# Tuning a nanobody against leucine-rich repeat-containing protein 51

The target was leucine-rich repeat-containing protein 51 from a spiny-rayed fish (Euacanthomorphacea), and the sequence used may represent just one domain. The binding site combined the N-terminal segment, a set of strands bearing aromatic and aliphatic side chains, and surrounding loops rich in arginine.

Target sequence: MYGPPVDLSFNNMRCLAGALSQVPRSGLRPLSMNADNKYLSRSLRLCNNKITSVEGLQLTLSHFLAQPSKLGWLDLSFNKLTCIDRVLCELRELRVLYLHGNRIWNLSGVDKLVELQHLHTITLHGNAIENYKGYRRHVISALPQLKRMDFSAVTRQERVMANVRRPHRSRDTKADHSSQC

The binder was a nanobody (VHH) of 124 residues, with this starting sequence: DVQLVESGGGLVHPGGSLRLSCAASGRTEDIFDMGWFRQAPGKDREFVAAIEWIDDRTYYADSVQGRFTISRDNDKNSVYLQMNSLKPEDTAVYYCAASEAGLFDKRAEGVDYWGRGTQVTVSS

Structure prediction before any mutation:
Amino acid sequence: MYGPPVDLSFNNMRCLAGALSQVPRSGLRPLSMNADNKYLSRSLRLCNNKITSVEGLQLTLSHFLAQPSKLGWLDLSFNKLTCIDRVLCELRELRVLYLHGNRIWNLSGVDKLVELQHLHTITLHGNAIENYKGYRRHVISALPQLKRMDFSAVTRQERVMANVRRPHRSRDTKADHSSQC
Amino acid sequence: DVQLVESGGGLVHPGGSLRLSCAASGRTEDIFDMGWFRQAPGKDREFVAAIEWIDDRTYYADSVQGRFTISRDNDKNSVYLQMNSLKPEDTAVYYCAASEAGLFDKRAEGVDYWGRGTQVTVSS
Repeated sequence: MYGPPVDLSFNNMRCLAGALSQVPRSGLRPLSMNADNKYLSRSLRLCNNKITSVEGLQLTLSHFLAQPSKLGWLDLSFNKLTCIDRVLCELRELRVLYLHGNRIWNLSGVDKLVELQHLHTITLHGNAIENYKGYRRHVISALPQLKRMDFSAVTRQERVMANVRRPHRSRDTKADHSSQC
Repeated sequence: DVQLVESGGGLVHPGGSLRLSCAASGRTEDIFDMGWFRQAPGKDREFVAAIEWIDDRTYYADSVQGRFTISRDNDKNSVYLQMNSLKPEDTAVYYCAASEAGLFDKRAEGVDYWGRGTQVTVSS
């Protein structure tokens, strides 16, 4: 199993560097550690902070987790993220990603998450991108591996319809996206 | 590989209770949900209940809502189904199920690993 989440929620953090001085919240299930005092969990909860960027995510993972490359469940909901950073694509084993309740405005930024071949669950509601016409269909089309979006099953009918209108996203002809993400 | 072993089935009178147990072993690191399906003679397998491993979020079939309770062990890879107010219609083989993608859609196609099943018989 993923194990109980390493819970760093509600810590008023603005950046992930602040996480390195935090002690995870106590949950209903105790967190197991290895001999190096790293948590055996594959789950990280960072919701309900004020995080604006996932810069330093790999350092945070290495600080807390025994196997950072095995992270399977990540909750970044209710923060101040403005984009879907490519750093998230480094989480090759990620199955569940919660991004709801952030400030993400660029819907095409979802497309890079196709690289996460094991990602079956995402949330993106409560961001500006939710207001785009065809929001749900775009995400379903961009992420063929996806089985659950915004806490709702991706139905066979939705998958079929999204494939008929698959977004034909040209590669960026190069815009400077570093300021956006 | 994942193995699921059920126990706790049996014969009970209508209105009675049973508690099913399922233990998971093997390569369980990617299991997201565990739960229960059941199959009455001559019918398809149907969803009963599931629990998400991380947040203990639970899901129930409408036919068992309020009578059955799914739970998990804090220290083990085990799930339990407490079945109260049992009816003859609850008579079935109960299968433990585990899914890497989740069982929130309540469909057997979402199950990656099945147990062997345990018989539950509700009769006078």

All structures and binding outcomes described here were computed, not measured. Residues are numbered sequentially along each chain rather than by an antibody scheme.

In the starting model, the binder's CDR1 lay along the target's N-terminus. Binder Phe32 rested against target Tyr2, Trp73 and Val96, while binder Asp30 formed salt bridges with target Arg42 and Arg95. From CDR2, Trp53 met target Met1, and Ile54 met target Tyr2, Pro5 and Trp73. CDR3 reached target His120, Lys147 and Arg148.

In each round, a script made one or more replacements in the incumbent, meaning the best design up to that point.

## Round 1: p.Tyr59Glu

The replacement p.Tyr59Glu left predicted affinity essentially unchanged. Binder Tyr59, in CDR2, had no persistent contact with the target, and neither did the glutamate. A negative charge might seem a natural match for an arginine-rich site, but this one found no partner. The starting design remained the incumbent.

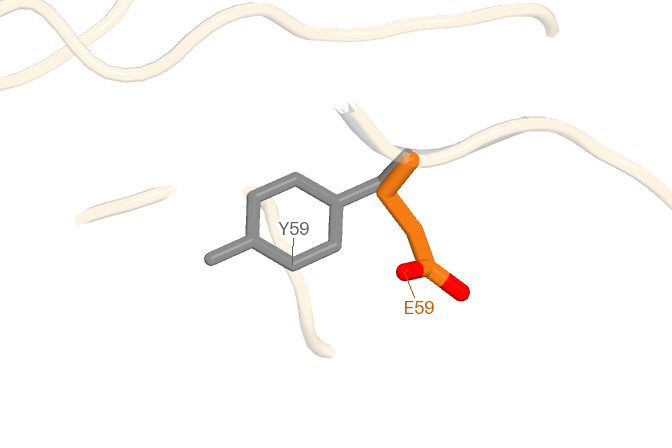
Close-up of p.Tyr59Glu with the old binder laid onto the new pose, the old side chain gray and the new one orange; target residues, blue in other close-ups, are too distant to be drawn. The close-ups each come from a single predicted structure, whose polar contacts are dashed; the text goes by what most predictions agree on, which may be fewer bonds.

## Round 2: p.Trp53Ile

With p.Trp53Ile, predicted affinity was far lower, and the replacement was dropped. The CDR2 tryptophan had lain against target Met1 and made a backbone hydrogen bond with target Arg29. The variant could not be placed reliably on the target, so its contacts were unknown. One plausible reading is that a flat ring offered the methionine a surface that the smaller, branched isoleucine could not.

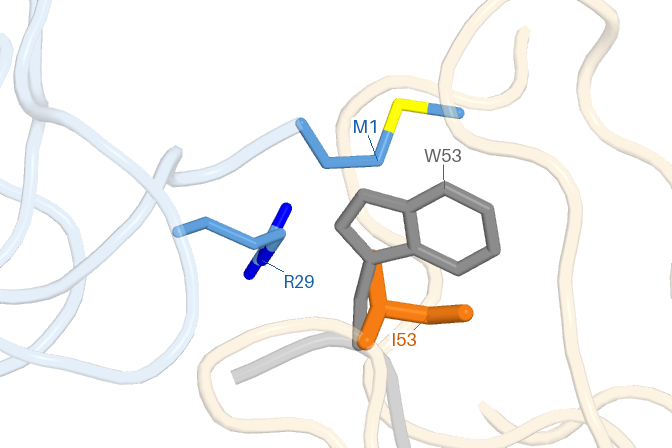
The replacement p.Trp53Ile beside target Met1 and Arg29.

## Round 3: p.Phe32Ile

The p.Phe32Ile variant was expected to be a much weaker binder and was discarded. Binder Phe32 had joined CDR1 to a hydrophobic patch made of target Tyr2, Trp73 and Val96. With isoleucine, no trustworthy bound arrangement emerged. Hydrophobicity alone was apparently insufficient, and the reach and flat shape of the ring probably mattered among these aromatic neighbours.

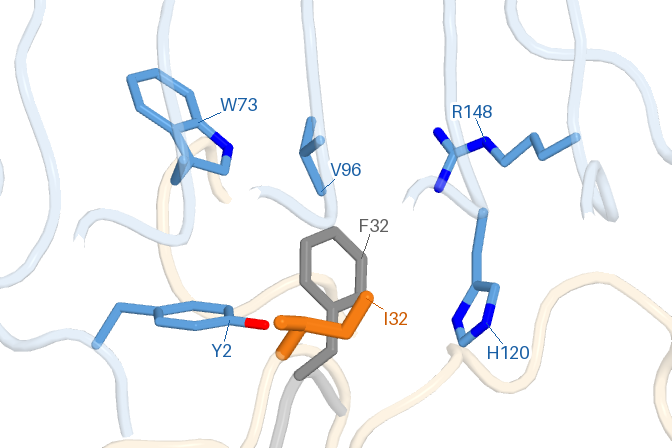
The site of p.Phe32Ile, with target Tyr2, Trp73, Val96, His120 and Arg148.

## Round 4: p.Ile54Val

Predicted affinity was higher after p.Ile54Val, and this variant became the incumbent. Valine is one carbon smaller than isoleucine, yet it kept this CDR2 position's contacts with target Tyr2, Pro5 and Trp73, along with the backbone hydrogen bond to target Arg29.

The differences appeared elsewhere. Binder Phe32 gained contact with target His120, binder Asp55 with target Trp73, and binder Arg57 with target Phe151, while binder Ala101 left His120. The smaller side chain may have let the surrounding loops settle more closely onto the target.

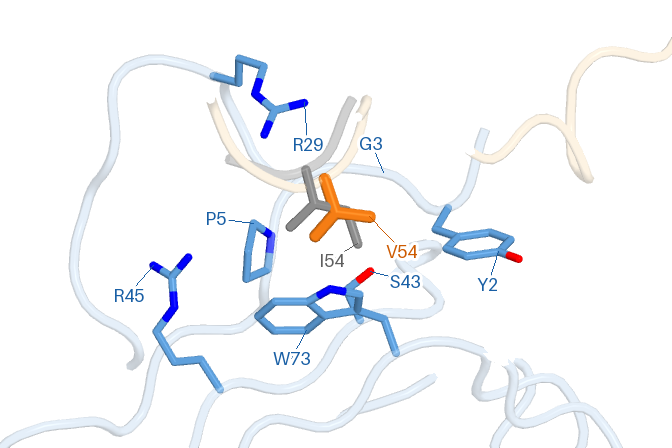
The replacement p.Ile54Val among target Tyr2, Pro5, Arg29, Ser43 and Trp73.

## Round 5: p.Trp53Phe + p.Ala108Val

Together, p.Trp53Phe + p.Ala108Val gave a design expected to be a stronger binder, and both were carried forward. Binder Phe53 did what the tryptophan had done, lying against target Met1 and keeping the backbone hydrogen bond with target Arg29. Position 108, in CDR3, had no lasting target contact as either alanine or valine. Binder Ala101 lost its contact with target Lys147.

These contacts did not explain the gain, and neither replacement could be credited alone. Set beside round 2, however, the result suggested that position 53 tolerated a smaller residue if it stayed aromatic.

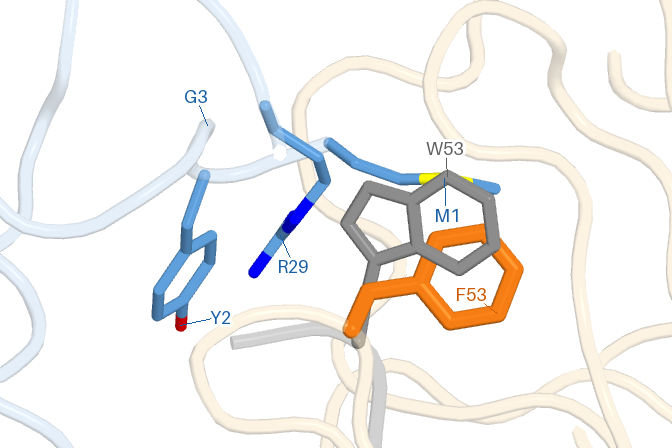
The replacement p.Trp53Phe next to target Met1, Tyr2, Gly3 and Arg29.

## Round 6: p.Asp55Phe

The replacement p.Asp55Phe made predicted affinity much lower and was not kept. In the incumbent, this CDR2 aspartate only grazed target Arg29, Arg45, Trp73 and Tyr98. Phenylalanine made fuller contact, with target Pro5, Arg45 and Trp73, but the binder moved on the target.

Despite some new contacts elsewhere, binder Phe32 lost target Val96 and His120, and the salt bridge between binder Glu52 and target Arg148 broke. Binder Arg57 also came near the similarly charged target Arg45. The bulky ring seemed to gain local packing at the expense of the wider interface.

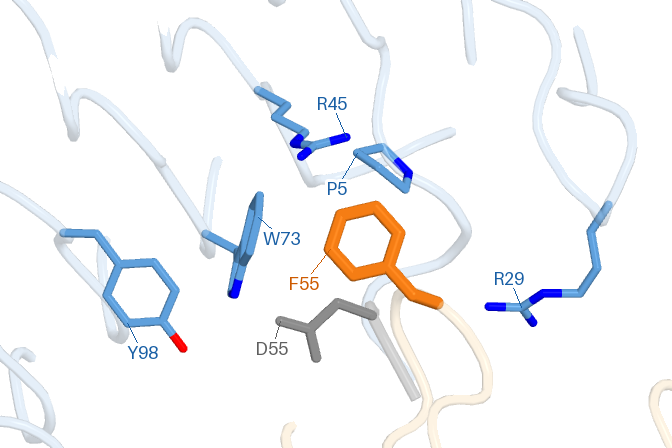
The site of p.Asp55Phe, with target Pro5, Arg29, Arg45, Trp73 and Tyr98.

## Round 7: p.Met34Phe

A much weaker binder was predicted for p.Met34Phe, so the methionine stayed. Binder Met34, at the end of CDR1, only brushed target Met1, and phenylalanine made no consistent target contact. So small a difference hardly accounted for the loss. This position usually points into the core of a nanobody, so a rigid ring may have disturbed the support beneath CDR1.

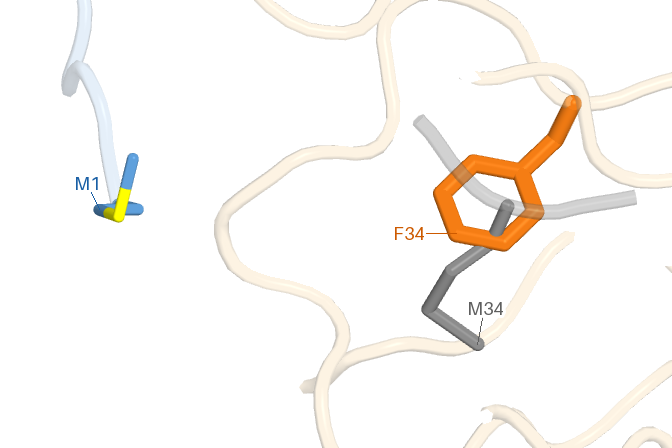
The replacement p.Met34Phe near target Met1.

## Round 8: p.Asp30Gln

Predicted affinity was lower with p.Asp30Gln, and the incumbent stood. Binder Asp30 had formed a salt bridge from CDR1 to target Arg42, whereas glutamine made only marginal contact with that arginine. Glutamine can form hydrogen bonds but carries no charge, so the missing electrostatic attraction was the likely cause.

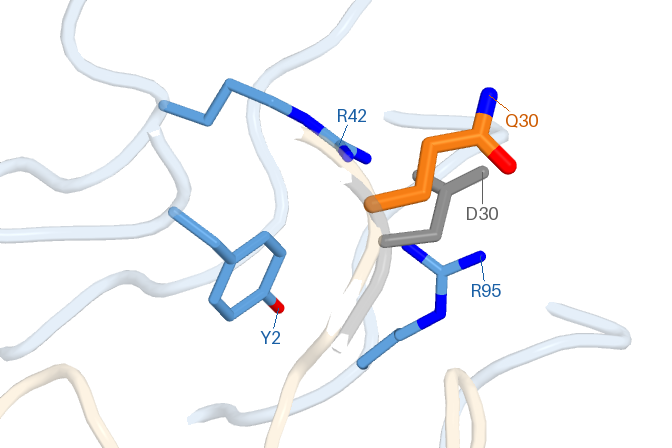
The replacement p.Asp30Gln beside target Tyr2, Arg42 and Arg95.

## Round 9: p.Phe32His + p.Glu52Leu

The pair p.Phe32His + p.Glu52Leu was expected to bind far more weakly and was rejected. In the incumbent, binder Phe32 sat against target Tyr2, Val96 and His120, and Glu52 in CDR2 paired with target Arg148. The variant yielded no dependable model of the complex. Histidine put a smaller, more polar ring at a largely hydrophobic contact, and leucine removed a complementary charge. Either or both could have been responsible.

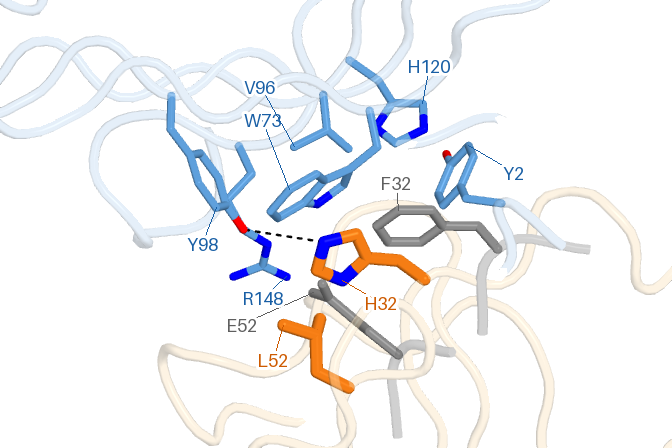
The pair p.Phe32His + p.Glu52Leu, with target Tyr2, Trp73, Val96, Tyr98, His120 and Arg148.

## Round 10: p.Phe32Asn + p.Arg57Met

After p.Phe32Asn + p.Arg57Met, predicted affinity was far lower, and neither replacement was retained. Binder Arg57, in CDR2, had leaned on target Phe151 while lying close to the positive target Arg148. Methionine might have eased that repulsion, but the variant's placement was too uncertain to tell.

Asparagine removed the binder ring that had met target Tyr2, Val96 and His120. Round 3 made this the stronger suspect, although the two effects were not separated.

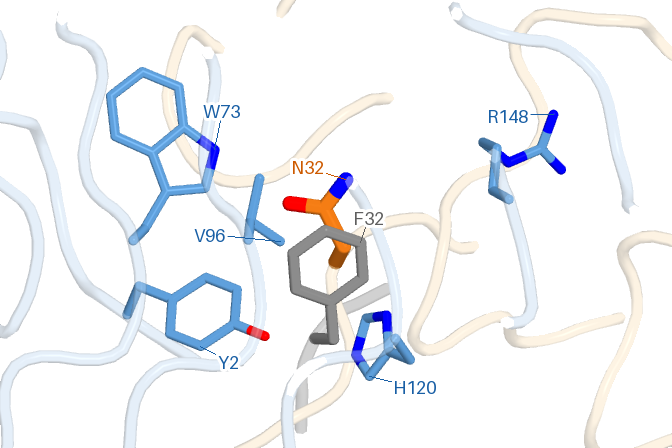
The replacement p.Phe32Asn among target Tyr2, Trp73, Val96, His120 and Arg148.

## Round 11: p.Glu29Ala

The p.Glu29Ala variant was expected to bind about as well as the incumbent, which stayed in place. Binder Glu29, in CDR1, hydrogen-bonded to target Arg42 through its backbone. Alanine preserved that bond and added a main-chain hydrogen bond with target Met1. The position appeared to work through its backbone, which would explain why this acid was dispensable while its neighbour Asp30 was not.

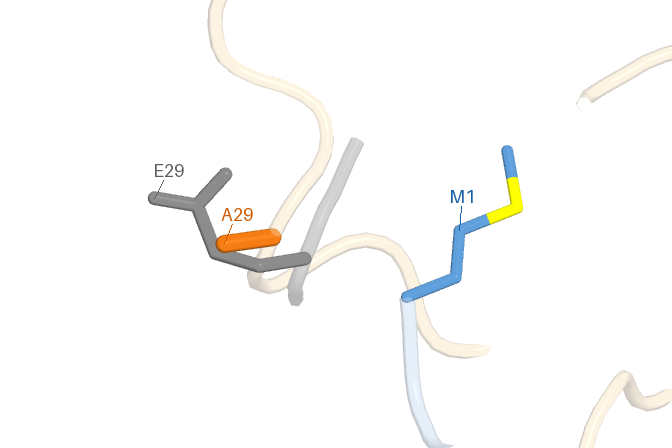
The replacement p.Glu29Ala next to target Met1.

## Round 12: p.Val54Ile

The reversion p.Val54Ile gave lower predicted affinity, so valine was retained. Binder Val54 had nestled among target Tyr2, Pro5, Ser43 and Trp73. Isoleucine kept Pro5, Trp73 and the backbone hydrogen bond to target Arg29, but the binder changed position.

Binder Phe32 lost target His120, and binder Glu52 lost target Arg148. Gains elsewhere, including a salt bridge from binder Asp55 to target Arg45, evidently did not compensate. As in round 4, the space seemed better suited to valine.

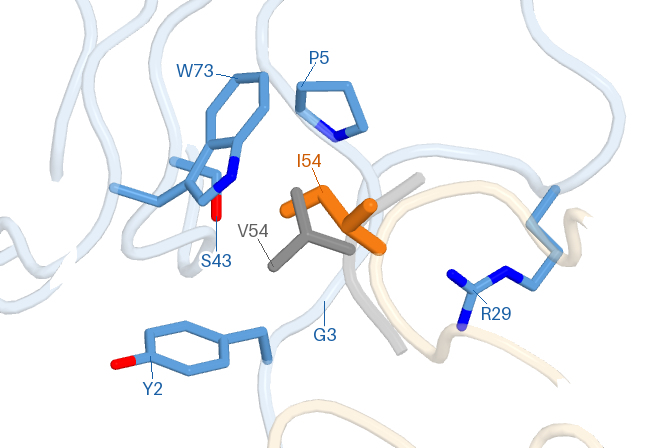
The replacement p.Val54Ile with target Tyr2, Pro5, Arg29, Ser43 and Trp73.

## Round 13: p.Glu100Asp

With p.Glu100Asp, the design was expected to be a stronger binder and became the incumbent. Binder Glu100, in CDR3, had only skimmed target Tyr2, Arg95 and His120. Aspartate formed a hydrogen bond with Tyr2, a salt bridge with Arg95 and a backbone hydrogen bond with His120.

Because the charge was unchanged, geometry was the likely explanation. A side chain shorter by one methylene has less freedom to move, and here it appeared to hold the carboxylate where the target could use it.

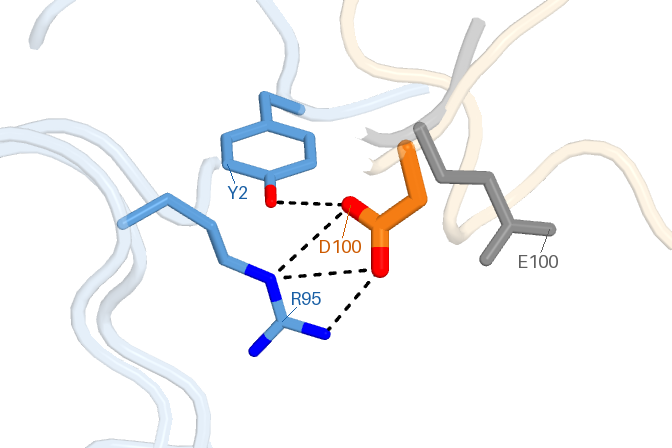
The replacement p.Glu100Asp beside target Tyr2 and Arg95.

## Round 14: p.Val54Ile + p.Asp55Phe

Combining p.Val54Ile + p.Asp55Phe made predicted affinity far lower, and the pair was discarded. Binder Ile54 touched target Tyr2, Pro5 and Trp73 but lost target Ser43 and the backbone hydrogen bond to target Arg29. Binder Phe55 again lay against target Pro5, Arg45 and Trp73.

The binder was displaced, with its Ile31 leaving target Met1 and its Phe32 trading target Val96 and His120 for Trp73. New salt bridges to target Arg29 and Arg95 did not rescue it. Each replacement had already been unfavorable alone, consistent with limited room for this part of CDR2.

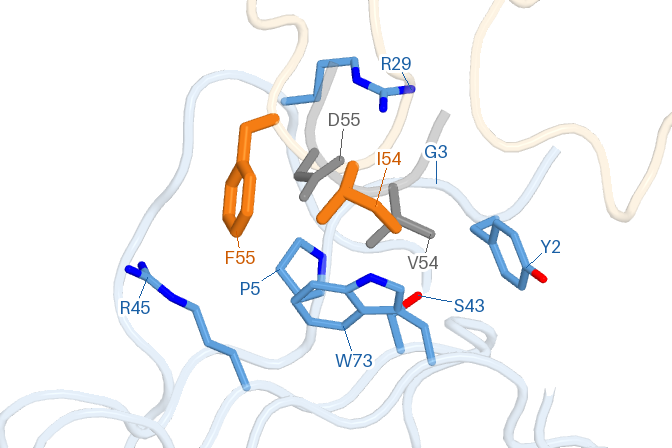
The pair p.Val54Ile + p.Asp55Phe, with target Tyr2, Pro5, Arg29, Ser43, Arg45 and Trp73.

## Round 15: p.Gly102Trp

The p.Gly102Trp variant was predicted to be a much weaker binder and was set aside. Binder Gly102 had made only glancing contact with target His120 and Lys147, whereas tryptophan pressed against target Lys147 and Arg148. However, binder Asp100 lost its hydrogen bond to target Tyr2, and binder Phe104 lost contact with target His120. Added bulk, or the loss of glycine's backbone freedom, may have distorted CDR3.

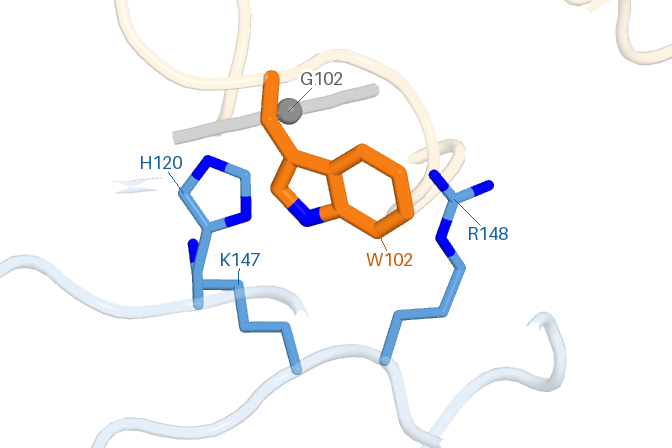
The replacement p.Gly102Trp near target His120, Lys147 and Arg148.

## Round 16: p.Val54Ile

Made alone in the incumbent carrying Asp100, p.Val54Ile resulted in far lower predicted affinity and was not adopted. As in round 12, isoleucine lost target Tyr2 and Ser43, and the binder sat differently. Binder Phe32 exchanged target His120 for Trp73, binder Glu52 lost target Arg148, and binder Arg57 left target Phe151, although binder Asp30 gained a salt bridge to target Arg95. A single extra carbon again seemed to disturb contacts well beyond its own.

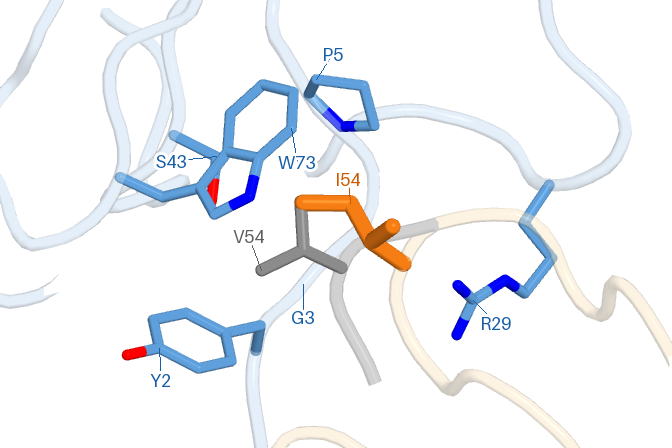
The site of p.Val54Ile, with target Tyr2, Gly3, Pro5, Arg29, Ser43 and Trp73.

## Round 17: p.Val54Ile + p.Gly110Asp

A weaker binder was expected from p.Val54Ile + p.Gly110Asp, leaving the incumbent unchanged. Binder Ile54 kept target Tyr2 this time but lost target Ser43, and binder Phe32, Glu52 and Arg57 lost the same partners as in round 16. In CDR3, Gly110 had made no stable target contact, while aspartate formed a salt bridge with target Arg148.

The loss was milder than with isoleucine alone, suggesting that Asp110 partly compensated. It was never tested alongside Val54.

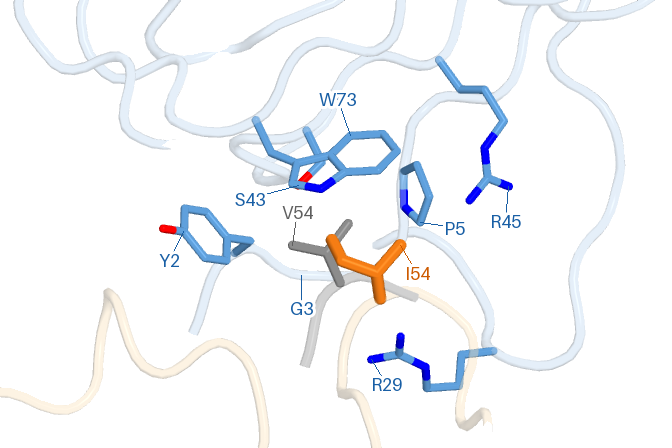
The replacement p.Val54Ile among target Tyr2, Pro5, Arg29, Ser43, Arg45 and Trp73.

## The final design

The best design was the one from round 13, carrying p.Trp53Phe + p.Ile54Val + p.Glu100Asp + p.Ala108Val. All were conservative replacements, yet its predicted affinity was far higher than that of the starting design. Its interface was modelled with moderate confidence.

Final sequence: DVQLVESGGGLVHPGGSLRLSCAASGRTEDIFDMGWFRQAPGKDREFVAAIEFVDDRTYYADSVQGRFTISRDNDKNSVYLQMNSLKPEDTAVYYCAASDAGLFDKRVEGVDYWGRGTQVTVSS

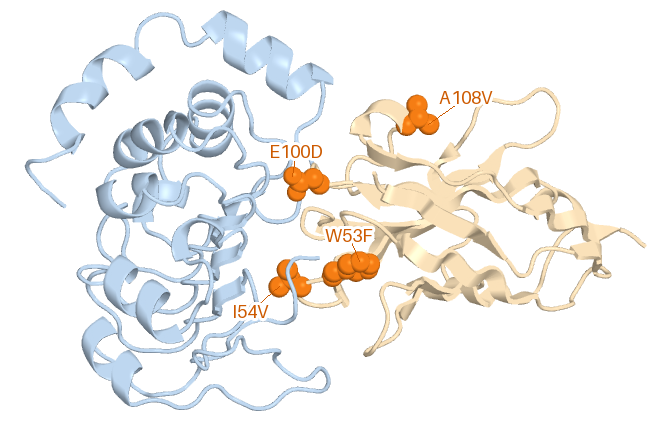
The whole final complex, with the target pale blue, the binder pale orange and the side chains that differ from the start as orange spheres.

## What this target wants from a binder

The predictions favored a closely fitted hydrophobic centre. Binder position 32 did best with phenylalanine against target Tyr2, Val96 and His120, and every variant lacking it fared far worse. Position 53 favored an aromatic ring against target Met1. Position 54 preferred valine to isoleucine among target Tyr2, Pro5, Ser43 and Trp73.

Around that centre, the predictions favored acids that reached specific target arginines: binder Asp30 with Arg42, and binder Asp100 with Arg95. Binder Glu52 paired with target Arg148, although its contribution was never isolated. Adding or removing an acid with no salt-bridge partner, at binder positions 59 and 29, made little difference.

The main thing to avoid was extra bulk in place of binder Met34, Val54, Asp55 or Gly102. Large rings at positions 55 and 102 made contacts of their own but cost others, and predicted affinity fell sharply.